The target is holo-[acyl-carrier-protein] synthase from Gammaproteobacteria.

Target sequence: MIVSIGTDICSLSRIESAWRRFGDRFVERVLSAGERRAFYELAVANRAAYLCKRFAAKEALGKALGTGIGAGISWQHMEVRRRRGEAPEVVLSGEAKVRADAMGVERIHLSLSDEKDFALAFAVFESR

Starting nanobody, numbered sequentially along the chain: EVQLVESGGGLVQAGGSLRLSCVASGIIFDFGGQAWYRQPPGNERDWVATIARDRTMYADSVKGRFTVSRDNAKNTLYLQMNSLEPEDTATYYCWDSFENIWGQGTLVTVSS

Computed backbone of the complex, before any changes:
Amino acid sequence: MIVSIGTDICSLSRIESAWRRFGDRFVERVLSAGERRAFYELAVANRAAYLCKRFAAKEALGKALGTGIGAGISWQHMEVRRRRGEAPEVVLSGEAKVRADAMGVERIHLSLSDEKDFALAFAVFESR
Amino acid sequence: EVQLVESGGGLVQAGGSLRLSCVASGIIFDFGGQAWYRQPPGNERDWVATIARDRTMYADSVKGRFTVSRDNAKNTLYLQMNSLEPEDTATYYCWDSFENIWGQGTLVTVSS
């Protein structure tokens, strides 16, 4: 049963502006430790797109949780993992996990898409 | 350095209205989301409302009575509170998601 959905569209230019203003603080605020390692291994030209997709994903997850980022939920409670040839995998921790469990969420589906100027994320929370 | 300053709190009779303001410095308001929280006397801080870009979300206890909005040109977040009840008595805080910072709060007291 679908219990919640969330979507977000993120502008690449907005992400680039935030990253330029805040530098590494922006990356550290939005990305988990695992995501930061992958991020810094990317060619510089690909880093903004990675940030944009991850930001869109985490905003979509926050909406699916019903609060957005807030109510004790942060970007650090969310990690998007991508294995070779597989759909993105979502791992929730902290208050995000607590809230998802209280909603009866057993599976999280995430789809990401991007174009030159935007990234889109779509999240589906599924119960039994 | 980044600061949030709330204002507009005060004493109001039940059924009345107040508008809270939160002025920010050094924050990109159109990037992350901002939220209002409240802490009733002797209780934990509770989430009230979130605004991110053009979307708003509300706690069930305030839906239909409170409206969050912002003016990006003035770096100001607002909370319009209507139909106030004594249970709305609390110190109200604004919060910025990107900086993970809080204002110092503004006290709202609703008398019966």

All structures and changes in binding here are predictions, not measurements.

Here's what swapping glycine 26 to leucine in CDR1 does to this binder: it leaves predicted affinity about unchanged. The glycine only grazes the target's Phe22, and the leucine finds no lasting partner, so the extra bulk seems to go unused. The starting sequence remains the working design.

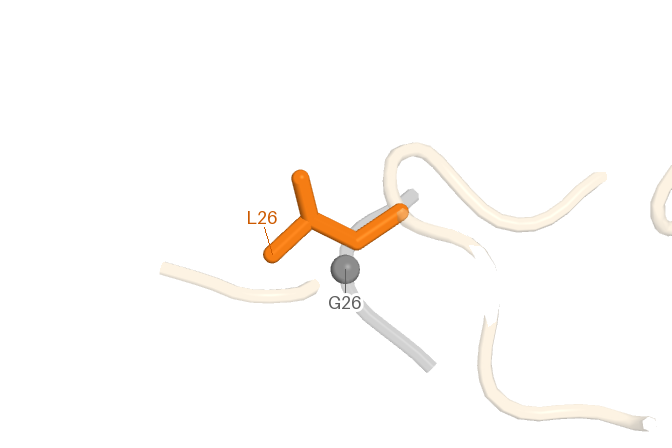
Glycine 26 to leucine, with no target residue near enough to draw; close-ups show old side chains in gray, new ones in orange and target residues in blue. Each close-up shows one of several predicted models, with close polar atoms joined by dashes; a bond that most other predictions lack is treated as absent in the text.

Changing phenylalanine 98 to leucine and glutamate 99 to aspartate in CDR3 seems to help binding in the model. Leu98 keeps the contacts with the target's Phe26 and Arg29 but trades Phe22 for Trp75. Asp99 preserves the salt bridge to the target's Arg25 and adds a backbone hydrogen bond with Arg29. Either could be responsible, and both enter the working design.

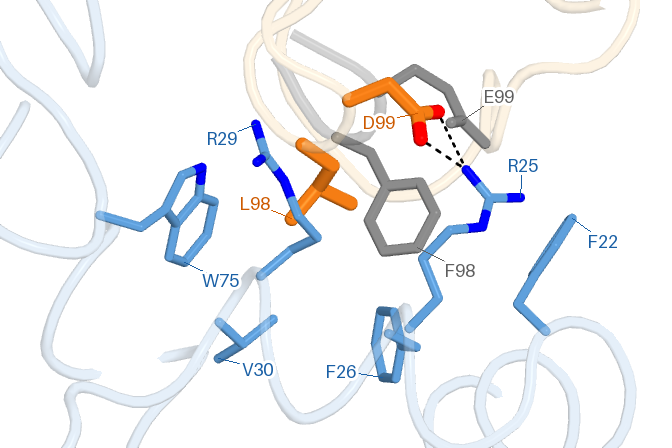
Phenylalanine 98 to leucine and glutamate 99 to aspartate, with target Phe22, Arg25, Phe26, Arg29 and Trp75.

Upon swapping arginine 55 to tyrosine in CDR2, the complex is predicted to form more readily. The arginine hardly reaches the target's Lys63, whereas the tyrosine lies against Lys63 and Gly68 and hydrogen-bonds to Glu59 and the Ile69 backbone. A neutral ring tipped with a hydroxyl plausibly suits this mix of packing surface and polar partners. Tyr55 is kept.

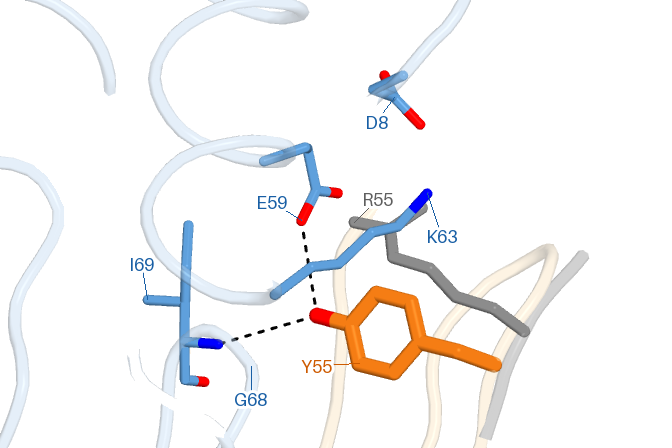
Arginine 55 to tyrosine, with target Asp8, Glu59, Lys63, Gly68 and Ile69.

If nearby methionine 57 goes to phenylalanine, binding is expected to be better. Methionine touches the target's Lys63, Gly66 and Thr67, and the ring covers these plus Gly68. Glycines leave the loop's backbone exposed, which probably suits a broad, flat side chain. Phe57 joins the working design.

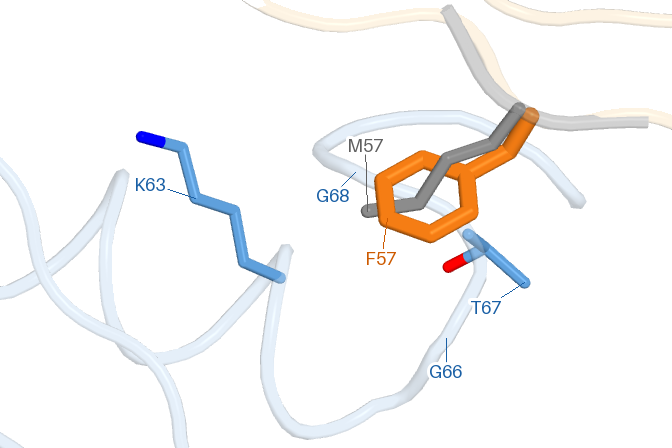
Methionine 57 to phenylalanine, with target Lys63, Gly66, Thr67 and Gly68.

With isoleucine 28 to threonine, threonine 50 to valine and arginine 53 to leucine, the binder is predicted to bind far less tightly. In the working design, Ile28 rests on the target's Ala18, Arg21 and Phe22, while Thr50 and Arg53 hydrogen-bond to the backbones of its Thr67 and Ile9. Valine and leucine side chains cannot make such bonds, but this candidate has no reliable docked structure, so the cause is uncertain. It is dropped.

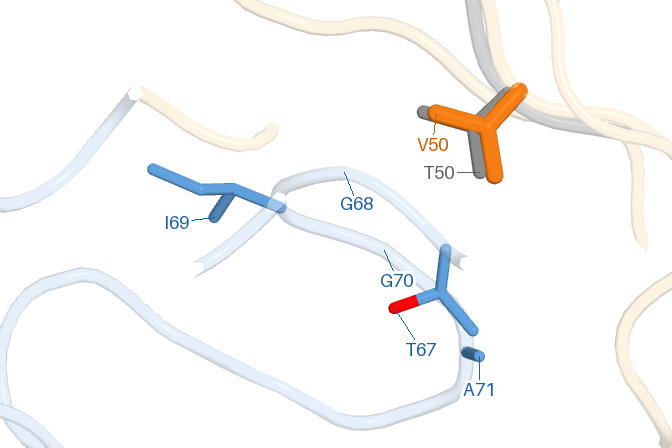
Threonine 50 to valine, laid onto the earlier design's pose, with target Thr67, Gly68, Ile69, Gly70 and Ala71.

Here's what arginine 53 to leucine, tyrosine 55 to tryptophan and asparagine 100 to tyrosine do together: they sharply lower predicted affinity. Leu53 gives up the bond to the target's Ile9, and Trp55 touches only Lys63, losing both of tyrosine's hydrogen bonds. In CDR3, where the asparagine merely brushes the target's Arg29, Tyr100 bonds to Ser74 and the Trp75 backbone. That apparently cannot offset the CDR2 losses, and none of the swaps is kept.

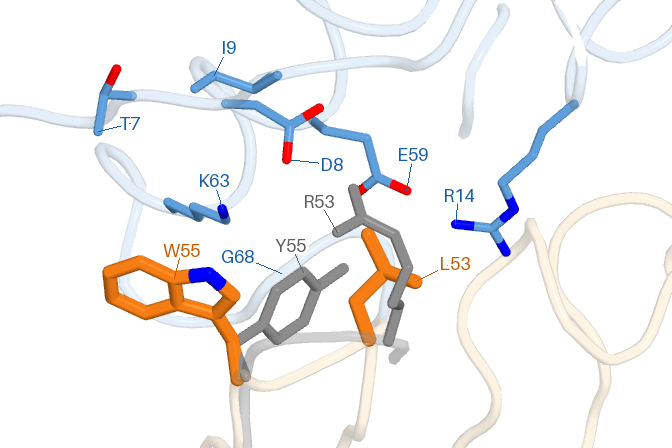
Tyrosine 55 to tryptophan and arginine 53 to leucine, with target Asp8, Ile9, Arg14, Glu59 and Lys63.

Phenylalanine 57 to asparagine looks harmful to predicted binding. The ring's spread across the target's Lys63 and adjoining loop gives way to a hydrogen bond with the Gly66 backbone. The binder's Thr50 and Tyr55 also lose their bonds to the target's Thr67 and Glu59, suggesting that the ring helps seat its neighbours. Phe57 stays.

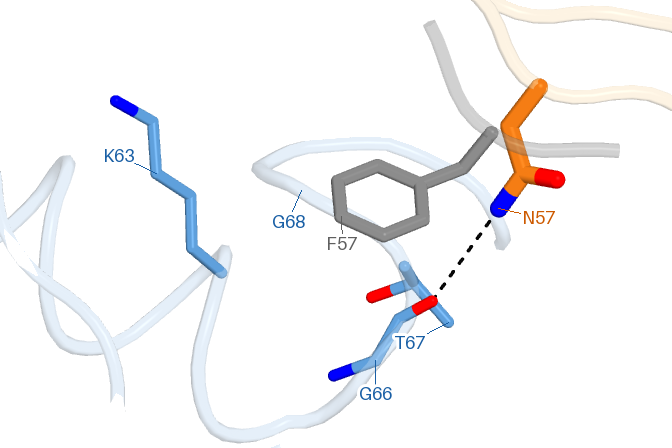
Phenylalanine 57 to asparagine, with target Lys63, Gly66, Thr67 and Gly68.

Upon changing leucine 98 to histidine, the modelled complex forms much less readily. Histidine keeps the backbone bond to the target's Arg29 but leans on Phe26 instead of Trp75, and the binder's Ser97 loses its own hydrogen bond to Trp75. A polar ring is probably a poor fit among these aromatic residues, so leucine remains.

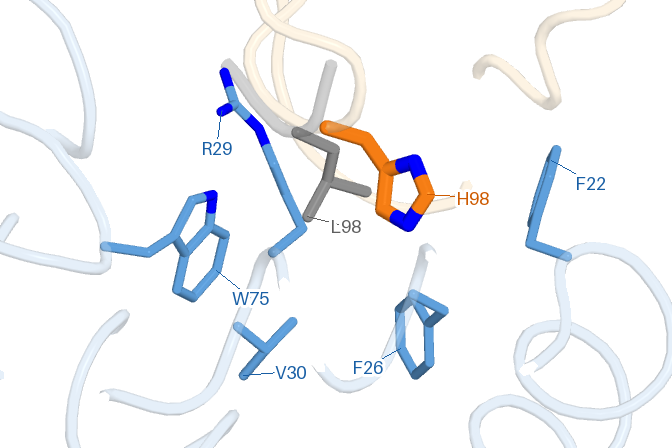
Leucine 98 to histidine, with target Phe22, Phe26, Arg29, Val30 and Trp75.

If aspartate 30 goes to alanine, phenylalanine 31 to leucine and aspartate 99 to proline, binding is expected to be poorer. Ala30 loses a backbone bond to the target's Arg14, while Leu31 retains the ring's contacts there except Ala18. Pro99 cannot form the salt bridge to the target's Arg25, and neighbouring Leu98 loses its backbone bond to Arg29. The blame can't be divided, and the candidate is set aside.

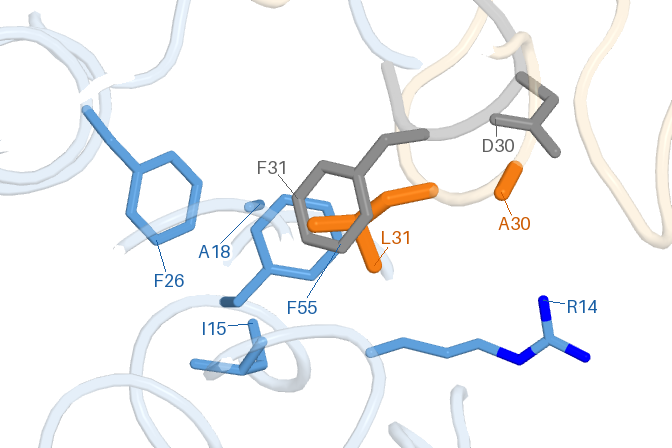
Phenylalanine 31 to leucine and aspartate 30 to alanine, with target Arg14, Ile15, Ala18, Phe26 and Phe55.

With isoleucine 28 to valine and arginine 53 to tyrosine, the binder appears in the model to hold the target far less tightly. The shorter Val28 reaches only the target's Arg21, letting go of Ala18 and Phe22. Tyr53 lies against the target's Arg14, removing a pairing of like charges but also the bond to Ile9. Either loss could matter, and neither swap carries forward.

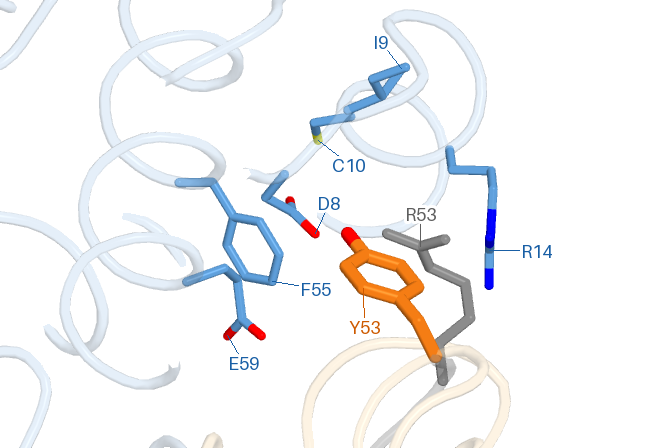
Arginine 53 to tyrosine, with target Asp8, Ile9, Arg14, Phe55 and Glu59.

Here's what tyrosine 55 to leucine does on its own: it greatly lowers predicted affinity. Leucine still touches the target's Lys63 but loses Gly68 and the hydrogen bonds to Glu59 and Ile69. The binder's Asp54 also loses its salt bridge to Lys63. Hydrophobic bulk alone seems insufficient here, and tyrosine stays.

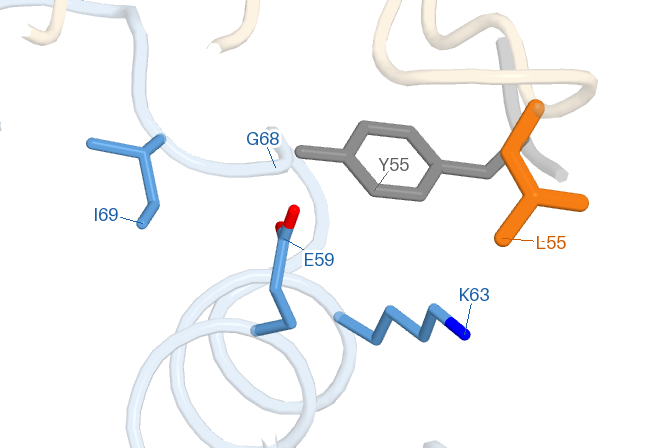
Tyrosine 55 to leucine, with target Glu59, Lys63, Gly68 and Ile69.

Isoleucine 28 to phenylalanine with threonine 50 to leucine seems to hurt binding badly in the prediction. Phe28 keeps only Arg21 of the isoleucine's target partners. Leu50 replaces the bond to the target's Thr67 with packing on Gly68 and Gly70, while the binder's Trp47, Phe57 and Trp95 each lose a contact in this region. Leucine may crowd the loop, though it isn't tested alone. Both swaps are discarded.

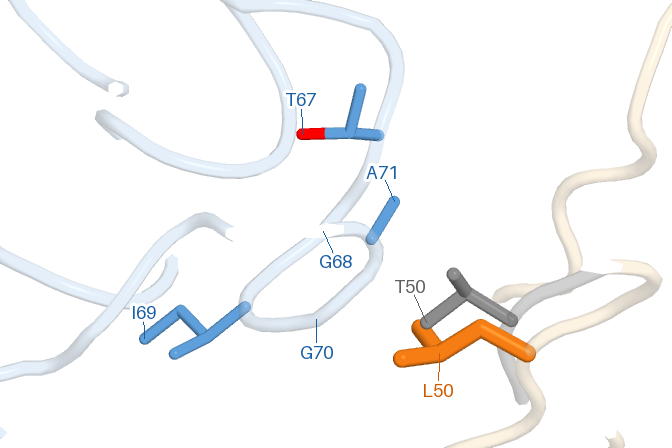
Threonine 50 to leucine, with target Thr67, Gly68, Ile69, Gly70 and Ala71.

Upon swapping phenylalanine 31 to asparagine and tyrosine 55 to arginine, the complex is predicted to form far less readily. No trustworthy pose emerges to explain it. The pair does undo the earlier gain at binder position 55, and it puts a polar amide where a ring sat among the target's Ile15, Ala18, Phe26 and Phe55. The working design is unchanged.

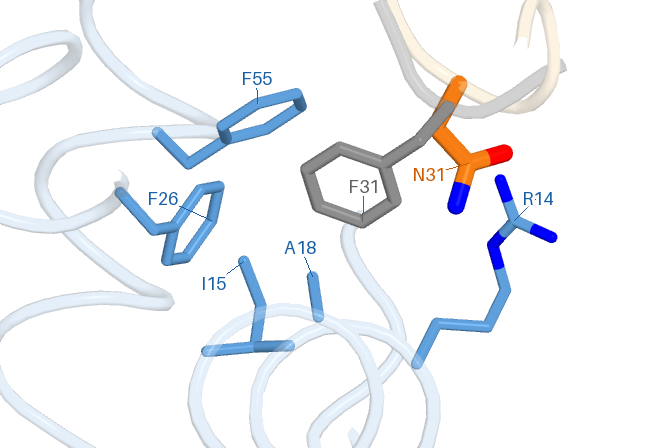
Phenylalanine 31 to asparagine, laid onto the earlier design's pose, with target Arg14, Ile15, Ala18, Phe26 and Phe55.

If phenylalanine 57 becomes leucine, the expectation is poorer binding. Leucine touches only the target's Thr67, giving up Lys63, Gly66 and Gly68. Both side chains are hydrophobic, so the ring's breadth is the likelier advantage, and it is retained.

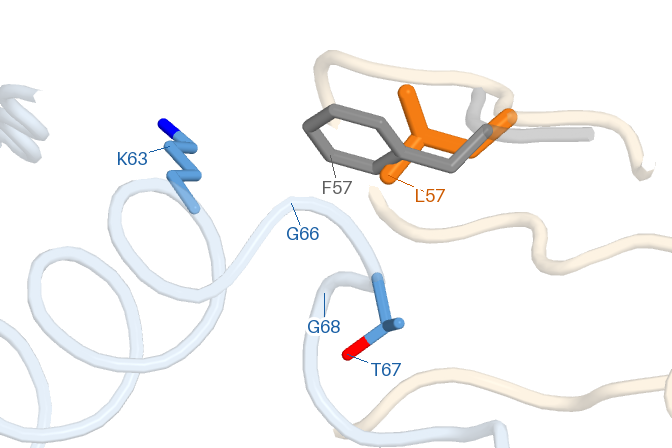
Phenylalanine 57 to leucine, with target Lys63, Gly66, Thr67 and Gly68.

With isoleucine 28 to tryptophan, phenylalanine 31 to leucine and aspartate 99 to glutamate, the binder is predicted to bind more tightly. Trp28 lies along a target helix, keeping Arg21 and Phe22 and exchanging Ala18 for Ser17. Leu31 holds the target's Ile15, Phe26 and Phe55 but releases Arg14 and Ala18. Glu99 rests on the target's Phe22 instead of pairing with Arg25. The contacts don't reveal which swap drives the gain, and all three enter the working design.

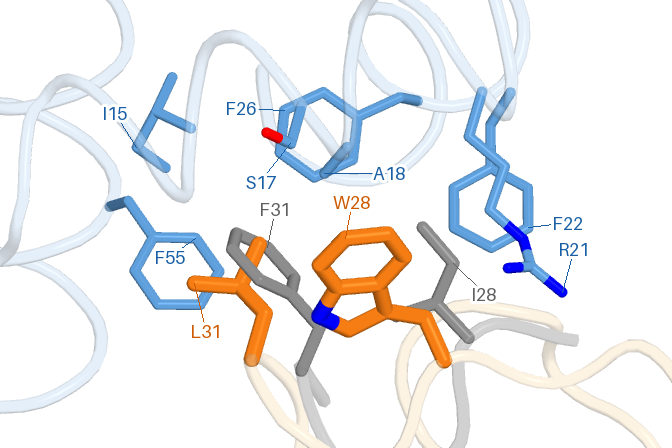
Phenylalanine 31 to leucine and isoleucine 28 to tryptophan, with target Ile15, Ser17, Arg21, Phe22, Phe26 and Phe55.

Here's what leucine 31 to methionine does: it keeps predicted affinity roughly level. Methionine retains the target's Phe26 and Phe55 and trades Ile15 for Arg14 and Ala18. This patch seems to accept more than one hydrophobic shape, and Leu31 stays.

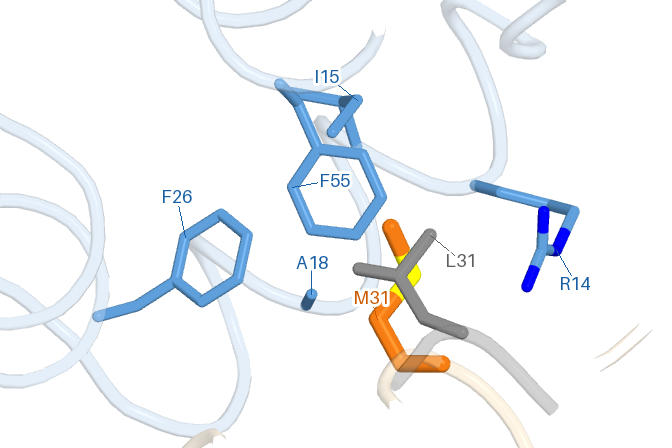
Leucine 31 to methionine, with target Arg14, Ile15, Ala18, Phe26 and Phe55.

Leucine 31 to phenylalanine plus phenylalanine 57 to alanine seems to hurt modelled binding. Phe31 now touches the target's Arg14 and Ala18 rather than Ile15, Phe26 and Phe55. Ala57 reaches only the target's Thr67, and the binder's Tyr55 loses both hydrogen bonds. This fits a supporting role for the ring at 57, though either swap may contribute. Neither is kept.

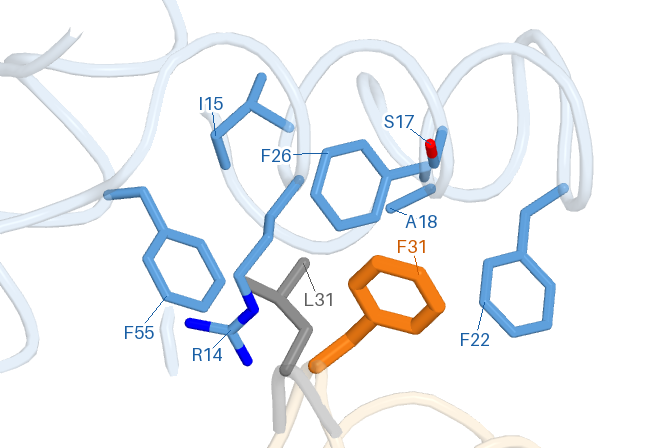
Leucine 31 to phenylalanine, with target Arg14, Ile15, Ala18, Phe26 and Phe55.

Upon changing isoleucine 27 to leucine, tyrosine 55 to alanine and phenylalanine 57 to leucine, the predicted complex forms less readily. Position 27, previously without a steady partner, now touches the target's Arg21. Ala55 keeps only the target's Lys63, and Leu57 only Gly66 and Thr67. Losing both rings probably outweighs the new contact, so the candidate is dropped.

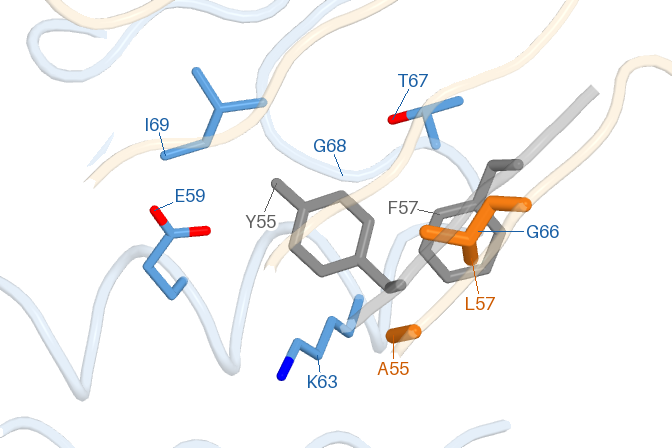
Phenylalanine 57 to leucine and tyrosine 55 to alanine, with target Glu59, Lys63, Gly66, Thr67, Gly68 and Ile69.

The best design overall, predicted to bind far better than the start, carries Trp28, Leu31, Tyr55, Phe57 and Leu98, with position 99 back at its original glutamate.

Final sequence: EVQLVESGGGLVQAGGSLRLSCVASGIWFDLGGQAWYRQPPGNERDWVATIARDYTFYADSVKGRFTVSRDNAKNTLYLQMNSLEPEDTATYYCWDSLENIWGQGTLVTVSS

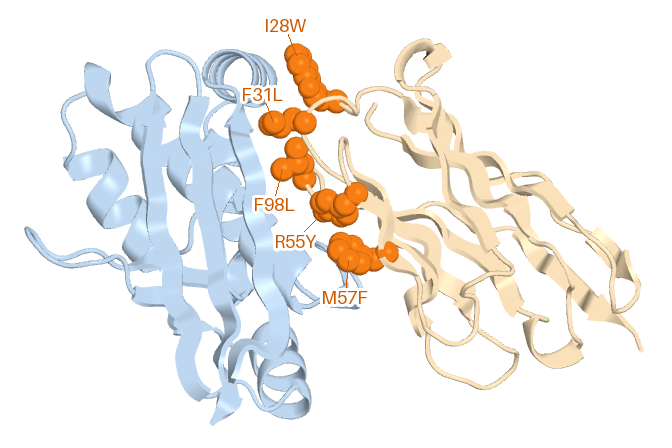
The final complex, with the target pale blue, the binder pale orange and side chains that differ from the start as orange spheres.

The predictions most clearly favor two rings in CDR2: tyrosine at 55, bonding to the target's Glu59 and Ile69 backbone, and phenylalanine at 57, covering its Lys63 and Gly66 to Gly68. Framework residues Tyr37 and Trp47 and CDR3's Trp95 hold the same target loop, though none was varied.

They also favor a hydrophobic side chain such as leucine or methionine at binder position 31, against the target's Phe26 and Phe55, and leucine at 98 beside its Trp75. Tryptophan at 28 fits along the target's Arg21 and Phe22, but its benefit is never isolated. The salt bridge from binder position 99 appears dispensable.

The swaps to avoid are those that remove either CDR2 ring or put histidine at 98. Thr50 and Arg53, which bond to the target's backbone, are also best left alone: every candidate replacing either is predicted to bind far worse, although always with other swaps alongside.